Reshaping an antibody against a DUF1488 protein

The starting design was an antibody Fv, a pair of heavy and light variable domains, set against a DUF1488 domain-containing protein from Burkholderiaceae. All structures and changes in binding described here were computed from predicted interfaces, and none were measured. Residues are numbered sequentially along each chain, and those not marked heavy or light belong to the target.

Target: MDASFQISDAQSPTLGDYLSFTITDGAVTVPGRISGTALAVLSPDLDRETAFEANRERIRKAAFEMRRINPGLDMINLGSDNFSS

Starting design: VH: QVQLVQSGAEVKKPGSSVKVSCKASGGSFRTLGVSWVRQAPGQGLEWMGGIIPIDGRPNYAQKFQGRVTITADESTSTAYMELSSLRSEDTAVYYCARGDRSEYFGSDDFESGFQIWGQGTTVTVSS VL: QSALTQPASVSASPGQSITISCTGTSSDIWLLAFASWYQQHPGKAPKLLIFDVSQRPSGVSHRFSGSKSGNTASLTISGLQAEDEADYYCASDDSQGNAVFGTGTKVTVL

Folding the sequences together gives this model.
Amino acid sequence: MDASFQISDAQSPTLGDYLSFTITDGAVTVPGRISGTALAVLSPDLDRETAFEANRERIRKAAFEMRRINPGLDMINLGSDNFSS
Amino acid sequence: QVQLVQSGAEVKKPGSSVKVSCKASGGSFRTLGVSWVRQAPGQGLEWMGGIIPIDGRPNYAQKFQGRVTITADESTSTAYMELSSLRSEDTAVYYCARGDRSEYFGSDDFESGFQIWGQGTTVTVSS
Amino acid sequence: QSALTQPASVSASPGQSITISCTGTSSDIWLLAFASWYQQHPGKAPKLLIFDVSQRPSGVSHRFSGSKSGNTASLTISGLQAEDEADYYCASDDSQGNAVFGTGTKVTVL
Repeated sequence: MDASFQISDAQSPTLGDYLSFTITDGAVTVPGRISGTALAVLSPDLDRETAFEANRERIRKAAFEMRRINPGLDMINLGSDNFSS
Repeated sequence: QVQLVQSGAEVKKPGSSVKVSCKASGGSFRTLGVSWVRQAPGQGLEWMGGIIPIDGRPNYAQKFQGRVTITADESTSTAYMELSSLRSEDTAVYYCARGDRSEYFGSDDFESGFQIWGQGTTVTVSS
Repeated sequence: QSALTQPASVSASPGQSITISCTGTSSDIWLLAFASWYQQHPGKAPKLLIFDVSQRPSGVSHRFSGSKSGNTASLTISGLQAEDEADYYCASDDSQGNAVFGTGTKVTVL
């Protein structure tokens, strides 16, 4: 996984059960979201932002895989299925 | 079904504070954000801030930073918005609003709109 | 510094189509990724018409559709009816995760 592929810190949501972040893939930026259900799979007893930080590398890898598989998406949504293997 | 029921109308003097409650019934309270949106007479909608109860950390619009306090009480499924140092410009209807847990493929929710609104609380600030 | 600008008013006759624009600043890639639209009749709470740019909640008429191009989201109301006379607001998240409402558009049915 390329060092030019990065994700930002999580942003508190305005609504819904998810966190938002920015994906940087070289010169391109793409919005990303990770569901609260996915965060609970990753760290079931942590608040959303703490769970995000504790699992940042797993989230970065999942975002990278989603972008590799679906390069045309305008937004990357990471759900529980992205982490359930 | 999910409903948001707000506390009743308030008449306040300048310099005082108001605390509006928003009780959620139906559905999950703990994991869904509650936002506060106000509307002065004849004006547009203005987001004030919000909170997700499990996170416990509110977000505030810059305009209200320092004057607004938003909290949530999971035991009563109630969110609160307190606005201090009231001025006549704070005369408005105050709404609480939240997303609804709409179906998305699997169990994940990515809905980004305010689907559920409280009935509004009129706050009048006058001497 | 995020802002969502809408035209102050739009009017048309019954049966016509109208489009309401919502333009964000170019510095905030998040501003329109979550674009939502609300209808508000006088004395009533807003009603969600469109979320995630183009998705309709259950129970919202197919006459309402949303789209975006660049820094502009659009709401289209086709087959305009008298009850569509209302105020319309776009909204989205800014780069800090805060909601931002548009300036609002009054729709008048002639």

Heavy CDR-H3 lay across the target's strands, with heavy Phe110 against Tyr18, Arg33, Ile34, Ser35 and Asn77, and heavy Asp108 hydrogen-bonded to Ser35 and Ser80. Light Trp30 covered the strand surface around Ser20 and Pro31. Both chains met the loop from Gln11 to Asp17, and salt bridges joined heavy Arg101 to Asp17, heavy Arg57 to Glu49 and light Asp52 to Arg33.

Step 1. Changing heavy phenylalanine 110 to aspartate, light aspartate 93 to tyrosine and light serine 95 to histidine made the modelled interface deteriorate. The variant could not be placed reliably on the target. Trading a well-surrounded ring for a small charged group was a plausible cause, but the light residues had also held hydrogen bonds, to Thr14 and Gln11.

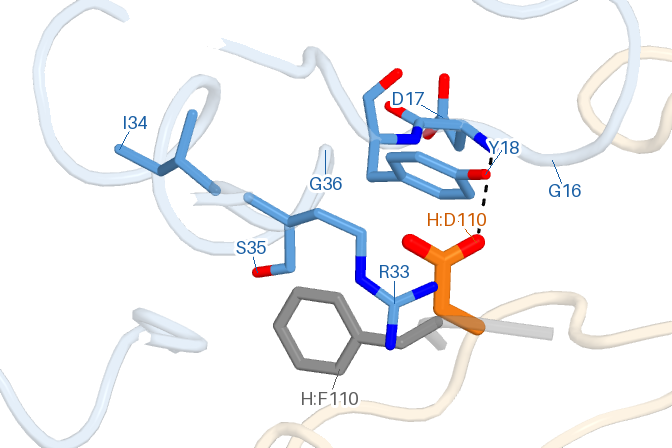
Heavy phenylalanine 110 to aspartate near Tyr18, Arg33 and Ser35, with the old side chain gray, the new one orange and the target's residues blue. In every panel, a dashed line is a polar contact in that particular model; the text follows the consensus of the predictions, so the two can differ.

Step 2. With heavy leucine 32 changed to glutamine, heavy aspartate 108 to methionine and heavy phenylalanine 114 to aspartate, the modelled interface deteriorated. No dependable binding position emerged. Methionine could hardly replace the hydrogen bonds to Ser35 and Ser80, and the other changes removed hydrophobic side chains from beside Gly16 and Leu15, so any of them could have contributed.

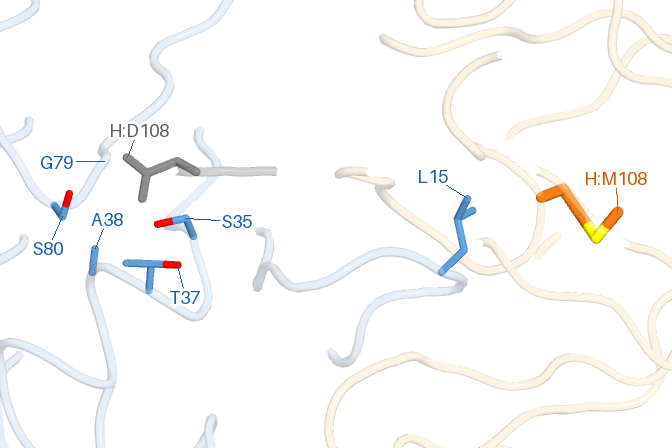
Heavy aspartate 108 to methionine, laid onto the earlier pose near Ser35, Gly79 and Ser80.

Step 3. Heavy phenylalanine 114 went to tyrosine and light phenylalanine 34 to alanine, and the modelled interface improved. The tyrosine kept a ring against Leu15 and added a hydrogen bond to Thr14. The alanine largely withdrew from Arg33 and Met75, but light Trp30 picked up both, perhaps using the freed space, and light Ile29 reached Thr29. The pair was carried forward, with the credit undivided.

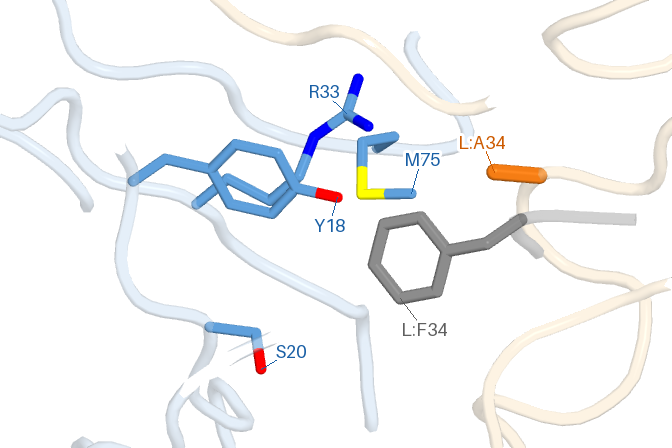
Light phenylalanine 34 to alanine, beside Arg33 and Met75.

Step 4. Heavy isoleucine 52 to leucine, heavy tyrosine 114 to glutamate and light glycine 97 to serine made the modelled interface deteriorate sharply. The placement became uncertain. Heavy Ile52 had rested on Pro13 and light Gly97 had grazed Ser12 and Thr14, but the likeliest suspect was glutamate, which put a charge where a ring had covered Leu15.

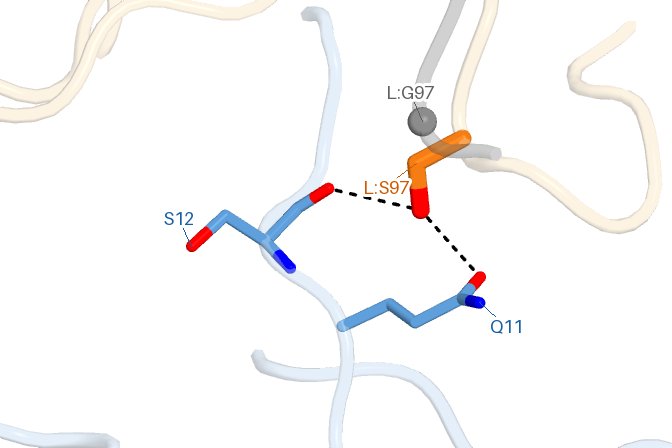
Light glycine 97 to serine, near Gln11 and Ser12.

Step 5. Changing heavy aspartate 109 to asparagine left the modelled interface about the same. A hydrogen bond to the backbone of Asp17 gave way to glancing contact with Asp17, Tyr18 and Ser35. Neither that bond nor the charge seemed essential, and the change was not kept.

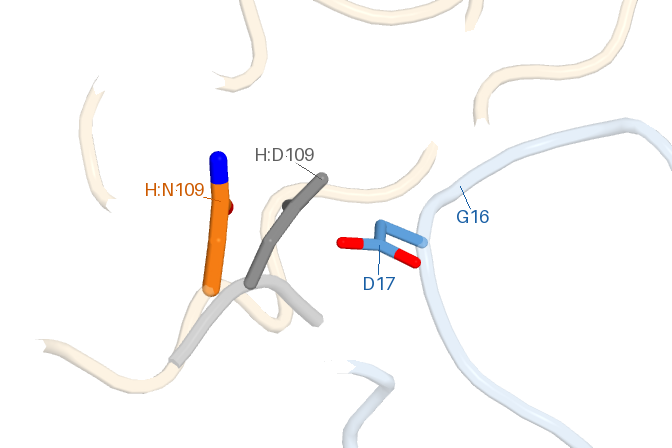
Heavy aspartate 109 to asparagine, next to Gly16 and Asp17.

Step 6. When heavy threonine 31 became phenylalanine and heavy tyrosine 114 became aspartate, the modelled interface deteriorated greatly. There was no trustworthy complex to inspect. A bulky ring may have fitted poorly where threonine had met Asp17, while an acid at heavy 114 again removed the aromatic cover from Leu15.

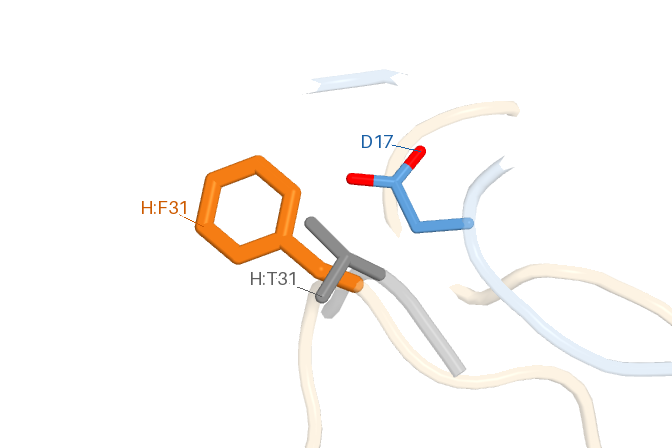
Heavy threonine 31 to phenylalanine, laid onto the earlier pose beside Asp17.

Step 7. Heavy serine 112 to threonine made no real difference to the modelled interface. Serine had only brushed Leu15 and Arg33, and threonine did likewise while also skimming Tyr18. The extra methyl group apparently found little to grip, so serine stayed.

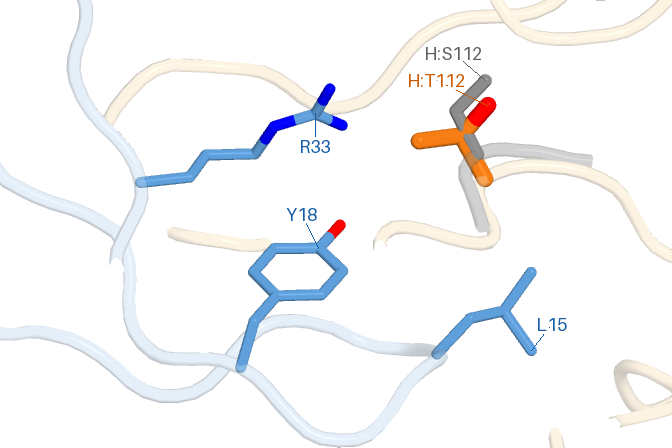
Heavy serine 112 to threonine, among Leu15, Tyr18 and Arg33.

Step 8. After heavy phenylalanine 110 was changed to tyrosine and light aspartate 93 to glutamate, the modelled interface held level. Tyrosine gained Leu78 and a hydrogen bond to the Gly79 backbone but gave up Tyr18 and Ile34. The longer glutamate left Thr14, lay against Pro13 and Leu15, and bonded to Tyr18 and Ser20. Gains and losses may have cancelled, and neither change was kept.

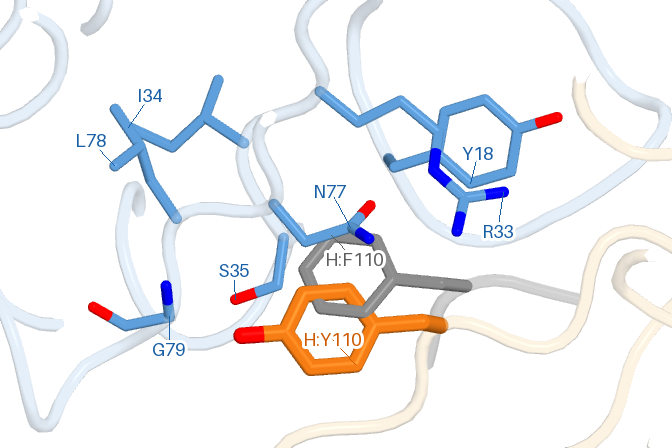
Heavy phenylalanine 110 to tyrosine, with Tyr18, Arg33, Ile34 and Gly79 around it.

Step 9. Heavy leucine 32 to glutamate, together with heavy serine 112 to aspartate, left the modelled interface essentially unchanged. The aspartate formed a salt bridge with Arg33, while the glutamate lost leucine's faint contact with Gly16 and Asp17. Arg33 already had a partner in light Asp52, which may have limited the value of another. The best design so far stood.

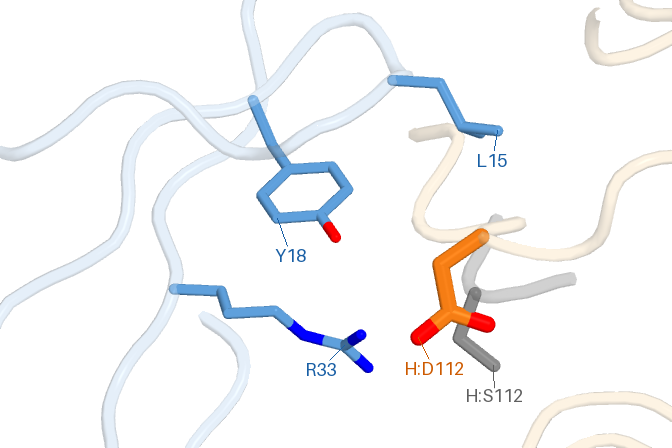
Heavy serine 112 to aspartate, near Leu15, Tyr18 and Arg33.

Step 10. With light aspartate 93 changed to serine and light asparagine 98 to alanine, the modelled interface neither improved nor deteriorated appreciably. The aspartate had hydrogen-bonded to Thr14 and the asparagine had grazed it, whereas neither replacement stayed in touch with the target. These contacts looked dispensable, perhaps because heavy Tyr114 also served Thr14. The changes were set aside.

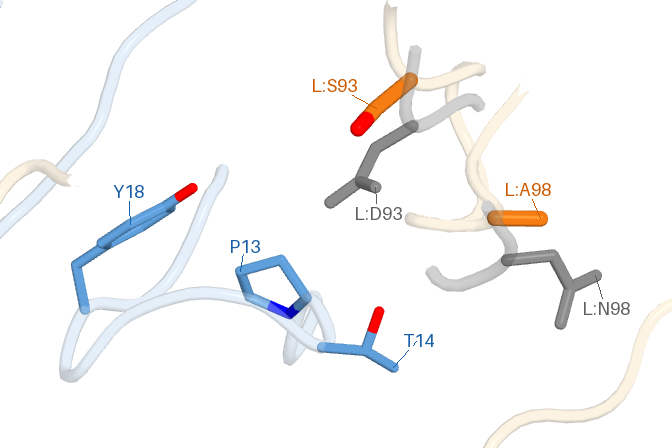
Light aspartate 93 to serine and light asparagine 98 to alanine, near Pro13, Thr14 and Tyr18.

Step 11. Heavy isoleucine 52 was changed to histidine, and the modelled interface improved. Isoleucine had simply leaned on Pro13, but histidine spread along Ser12, Pro13 and Thr14 and hydrogen-bonded to the Ser12 backbone. Its neighbours also closed in, heavy Pro53 on Thr14 and Leu15 and heavy Ile54 on Leu19, although heavy Trp47 left Thr14 and light Trp30 left Met75. A polar side chain seemed to suit this loop, and the variant became the best design so far.

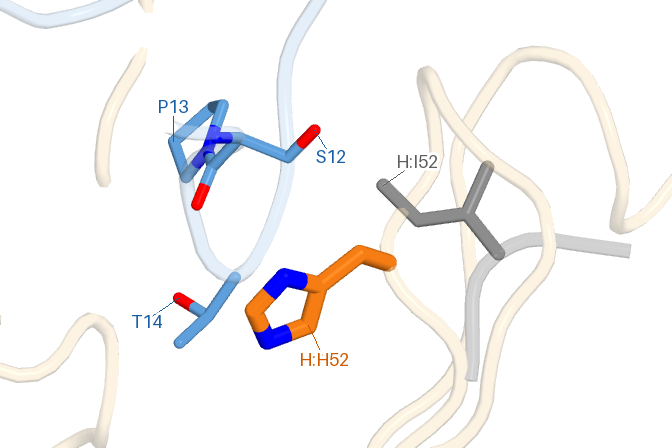
Heavy isoleucine 52 to histidine beside Ser12, Pro13 and Thr14, with the old binder laid onto the new pose.

Step 12. Changing heavy serine 35 to aspartate, heavy arginine 57 to lysine and light glycine 97 to leucine made the modelled interface deteriorate. The aspartate bonded to Thr14 and the leucine pressed against Gln11 to Pro13, while heavy 57 had no lasting contact before or after. However, heavy His52 exchanged its Ser12 bond for one to Arg48, and heavy Pro53 and Ile54 lost Leu15 and Leu19. The new contacts may have displaced better ones.

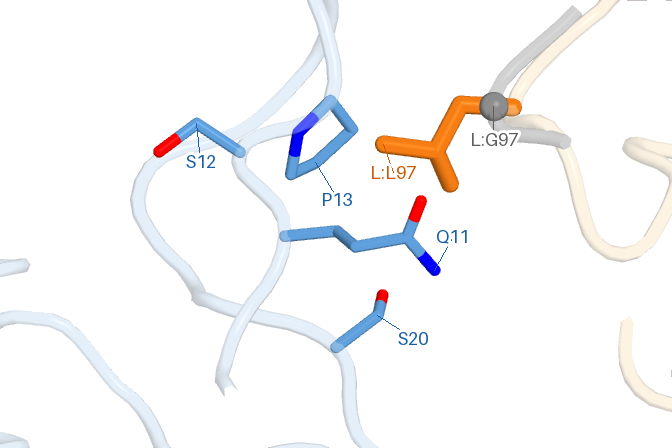
Light glycine 97 to leucine, near Gln11, Ser12 and Pro13.

Step 13. On changing heavy aspartate 108 to serine, the modelled interface deteriorated severely. Aspartate had sat against Gly79 and hydrogen-bonded to Ser35 and to both the side chain and backbone of Ser80. Serine, shorter and uncharged, held none of this, and heavy His52 and Pro53 also lost contacts with the Ser12 loop. As a lone change, this was strong evidence that the carboxylate anchored the interface.

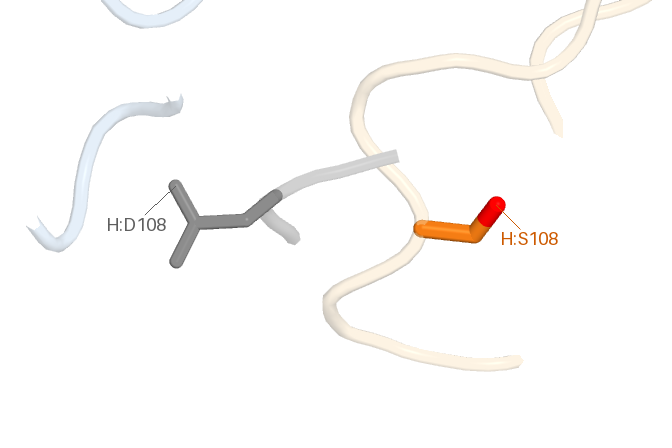
Heavy aspartate 108 to serine, with the old binder laid onto the new pose and no target residue close enough to draw.

Step 14. Heavy leucine 32 became tyrosine and heavy phenylalanine 110 became methionine, and the modelled interface deteriorated. Methionine touched the same residues as the ring, while tyrosine lost leucine's slight contact with Leu15 and Gly16. The antibody shifted, gaining salt bridges to Arg48 and Asp17 but separating heavy His52 from Ser12. A flexible chain may have located the antibody less well than a ring, though the tyrosine could also have been responsible.

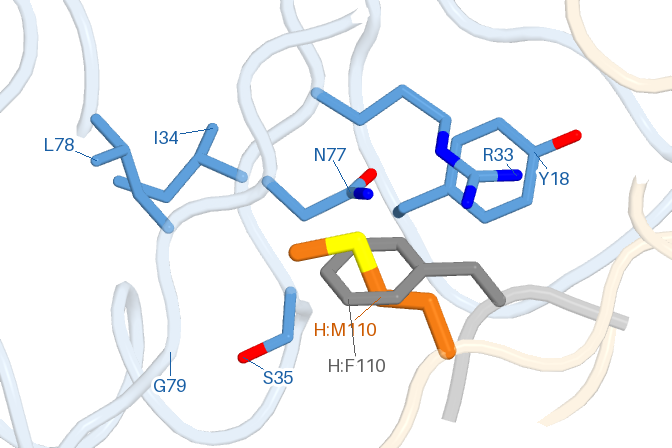
Heavy phenylalanine 110 to methionine, among Tyr18, Arg33, Ile34, Ser35 and Asn77.

Step 15. Heavy leucine 32 to isoleucine, heavy serine 107 to glutamate and light serine 95 to tyrosine caused the modelled interface to deteriorate. Locally little happened: heavy 107 kept its backbone bond to Thr37, light 95 still skimmed Gln11, and heavy 32 lost only faint contacts. Heavy His52 and Pro53 again loosened their hold on the loop, for reasons the contacts did not reveal.

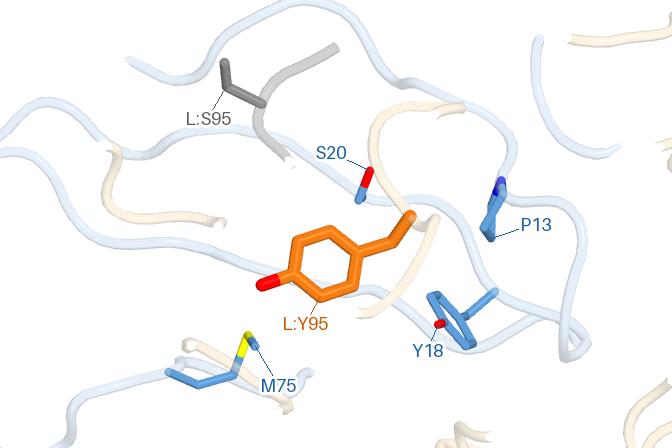
Light serine 95 to tyrosine, with Pro13, Tyr18, Ser20 and Met75 drawn and the old binder laid onto the new pose.

Step 16. With heavy serine 107 changed to lysine and heavy tyrosine 114 to aspartate, the modelled interface deteriorated steeply. The antibody had no reliable placement. Heavy 107 had bonded to Thr37 through its backbone, which lysine could in principle also do. Suspicion therefore fell on losing the tyrosine's contacts with Thr14 and Leu15, although an acid there was never tested alone.

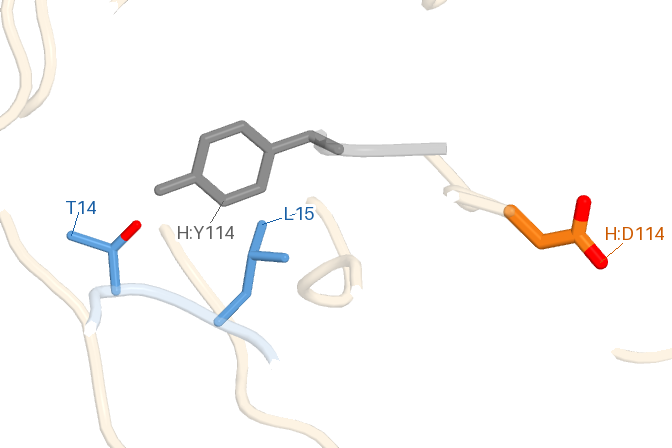
Heavy tyrosine 114 to aspartate, laid onto the earlier pose beside Thr14 and Leu15.

Step 17. Heavy phenylalanine 110 to tyrosine, this time by itself, made the modelled interface deteriorate. Tyrosine bonded to Arg33 through its own backbone and to the backbones of Leu78 and Gly79, but again abandoned Tyr18 and Ile34. Heavy His52 lost its Ser12 bond, and heavy Pro53 left Thr14. The hydroxyl may have drawn the ring out of its seat, a cost perhaps offset or absent in the different design of step 8.

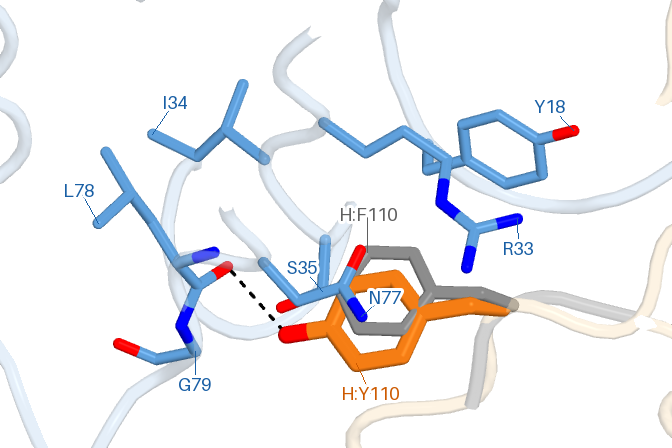
Heavy phenylalanine 110 to tyrosine, with Tyr18, Ile34, Leu78 and Gly79 among the residues drawn.

Step 18. Heavy leucine 32 went to arginine, heavy histidine 52 to serine and light aspartate 52 to glutamate, and the modelled interface improved. The small serine hydrogen-bonded to Ser12 without histidine's broad packing, and heavy Ile54 gained contact with Glu49. The glutamate preserved the Arg33 salt bridge, the arginine found no lasting partner, and light Trp30 lost its bond to Thr22. The contacts did not single out a cause, and all three changes were kept.

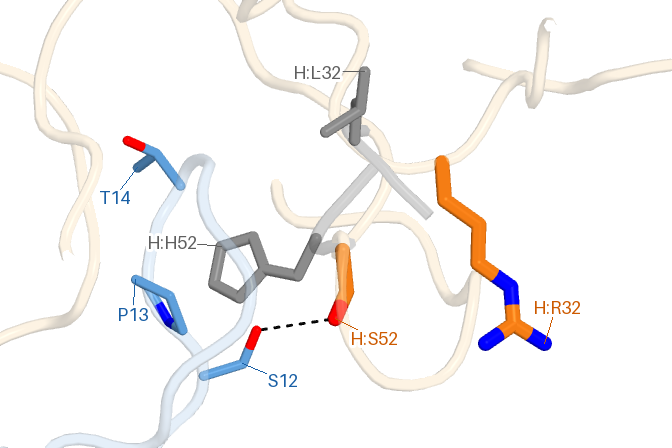
Heavy histidine 52 to serine and heavy leucine 32 to arginine, with Ser12, Pro13 and Thr14 drawn.

That last variant was the best overall, with a confidently predicted interface greatly improved over the start. It differed from the start by heavy Arg32, Ser52 and Tyr114, and light Ala34 and Glu52.

Final design: VH: QVQLVQSGAEVKKPGSSVKVSCKASGGSFRTRGVSWVRQAPGQGLEWMGGISPIDGRPNYAQKFQGRVTITADESTSTAYMELSSLRSEDTAVYYCARGDRSEYFGSDDFESGYQIWGQGTTVTVSS VL: QSALTQPASVSASPGQSITISCTGTSSDIWLLAAASWYQQHPGKAPKLLIFEVSQRPSGVSHRFSGSKSGNTASLTISGLQAEDEADYYCASDDSQGNAVFGTGTKVTVL

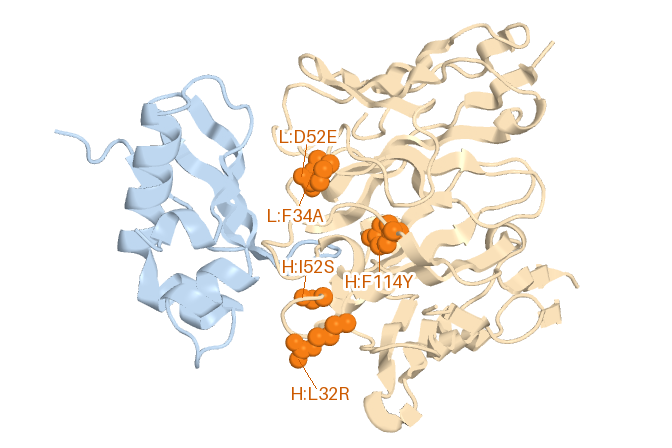
The whole final complex, with the target pale blue, the binder pale orange and the side chains that differ from the start as orange spheres.

For this target, the predictions favor a carboxylate at heavy 108 for Ser35 and Ser80, and phenylalanine at heavy 110 against Tyr18, Arg33 and Ile34. Along the Ser12 loop they favor a ring at heavy 114 over Leu15, with tyrosine also reaching Thr14, and a hydrogen-bonding side chain at heavy 52 that leaves heavy Pro53 and Ile54 seated. Light Trp30 on the strands, an acid at light 52 facing Arg33 and heavy Arg101 facing Asp17 completed the modelled interface, and light 34 could be small.

The predictions argue against replacing heavy Asp108 with serine or heavy Phe110 with tyrosine and, from combined changes only, against acids at heavy 110 or 114. They offer little reward for adjusting heavy 109 or 112, or for extra contacts that come at the expense of the hold on Ser12 to Leu15.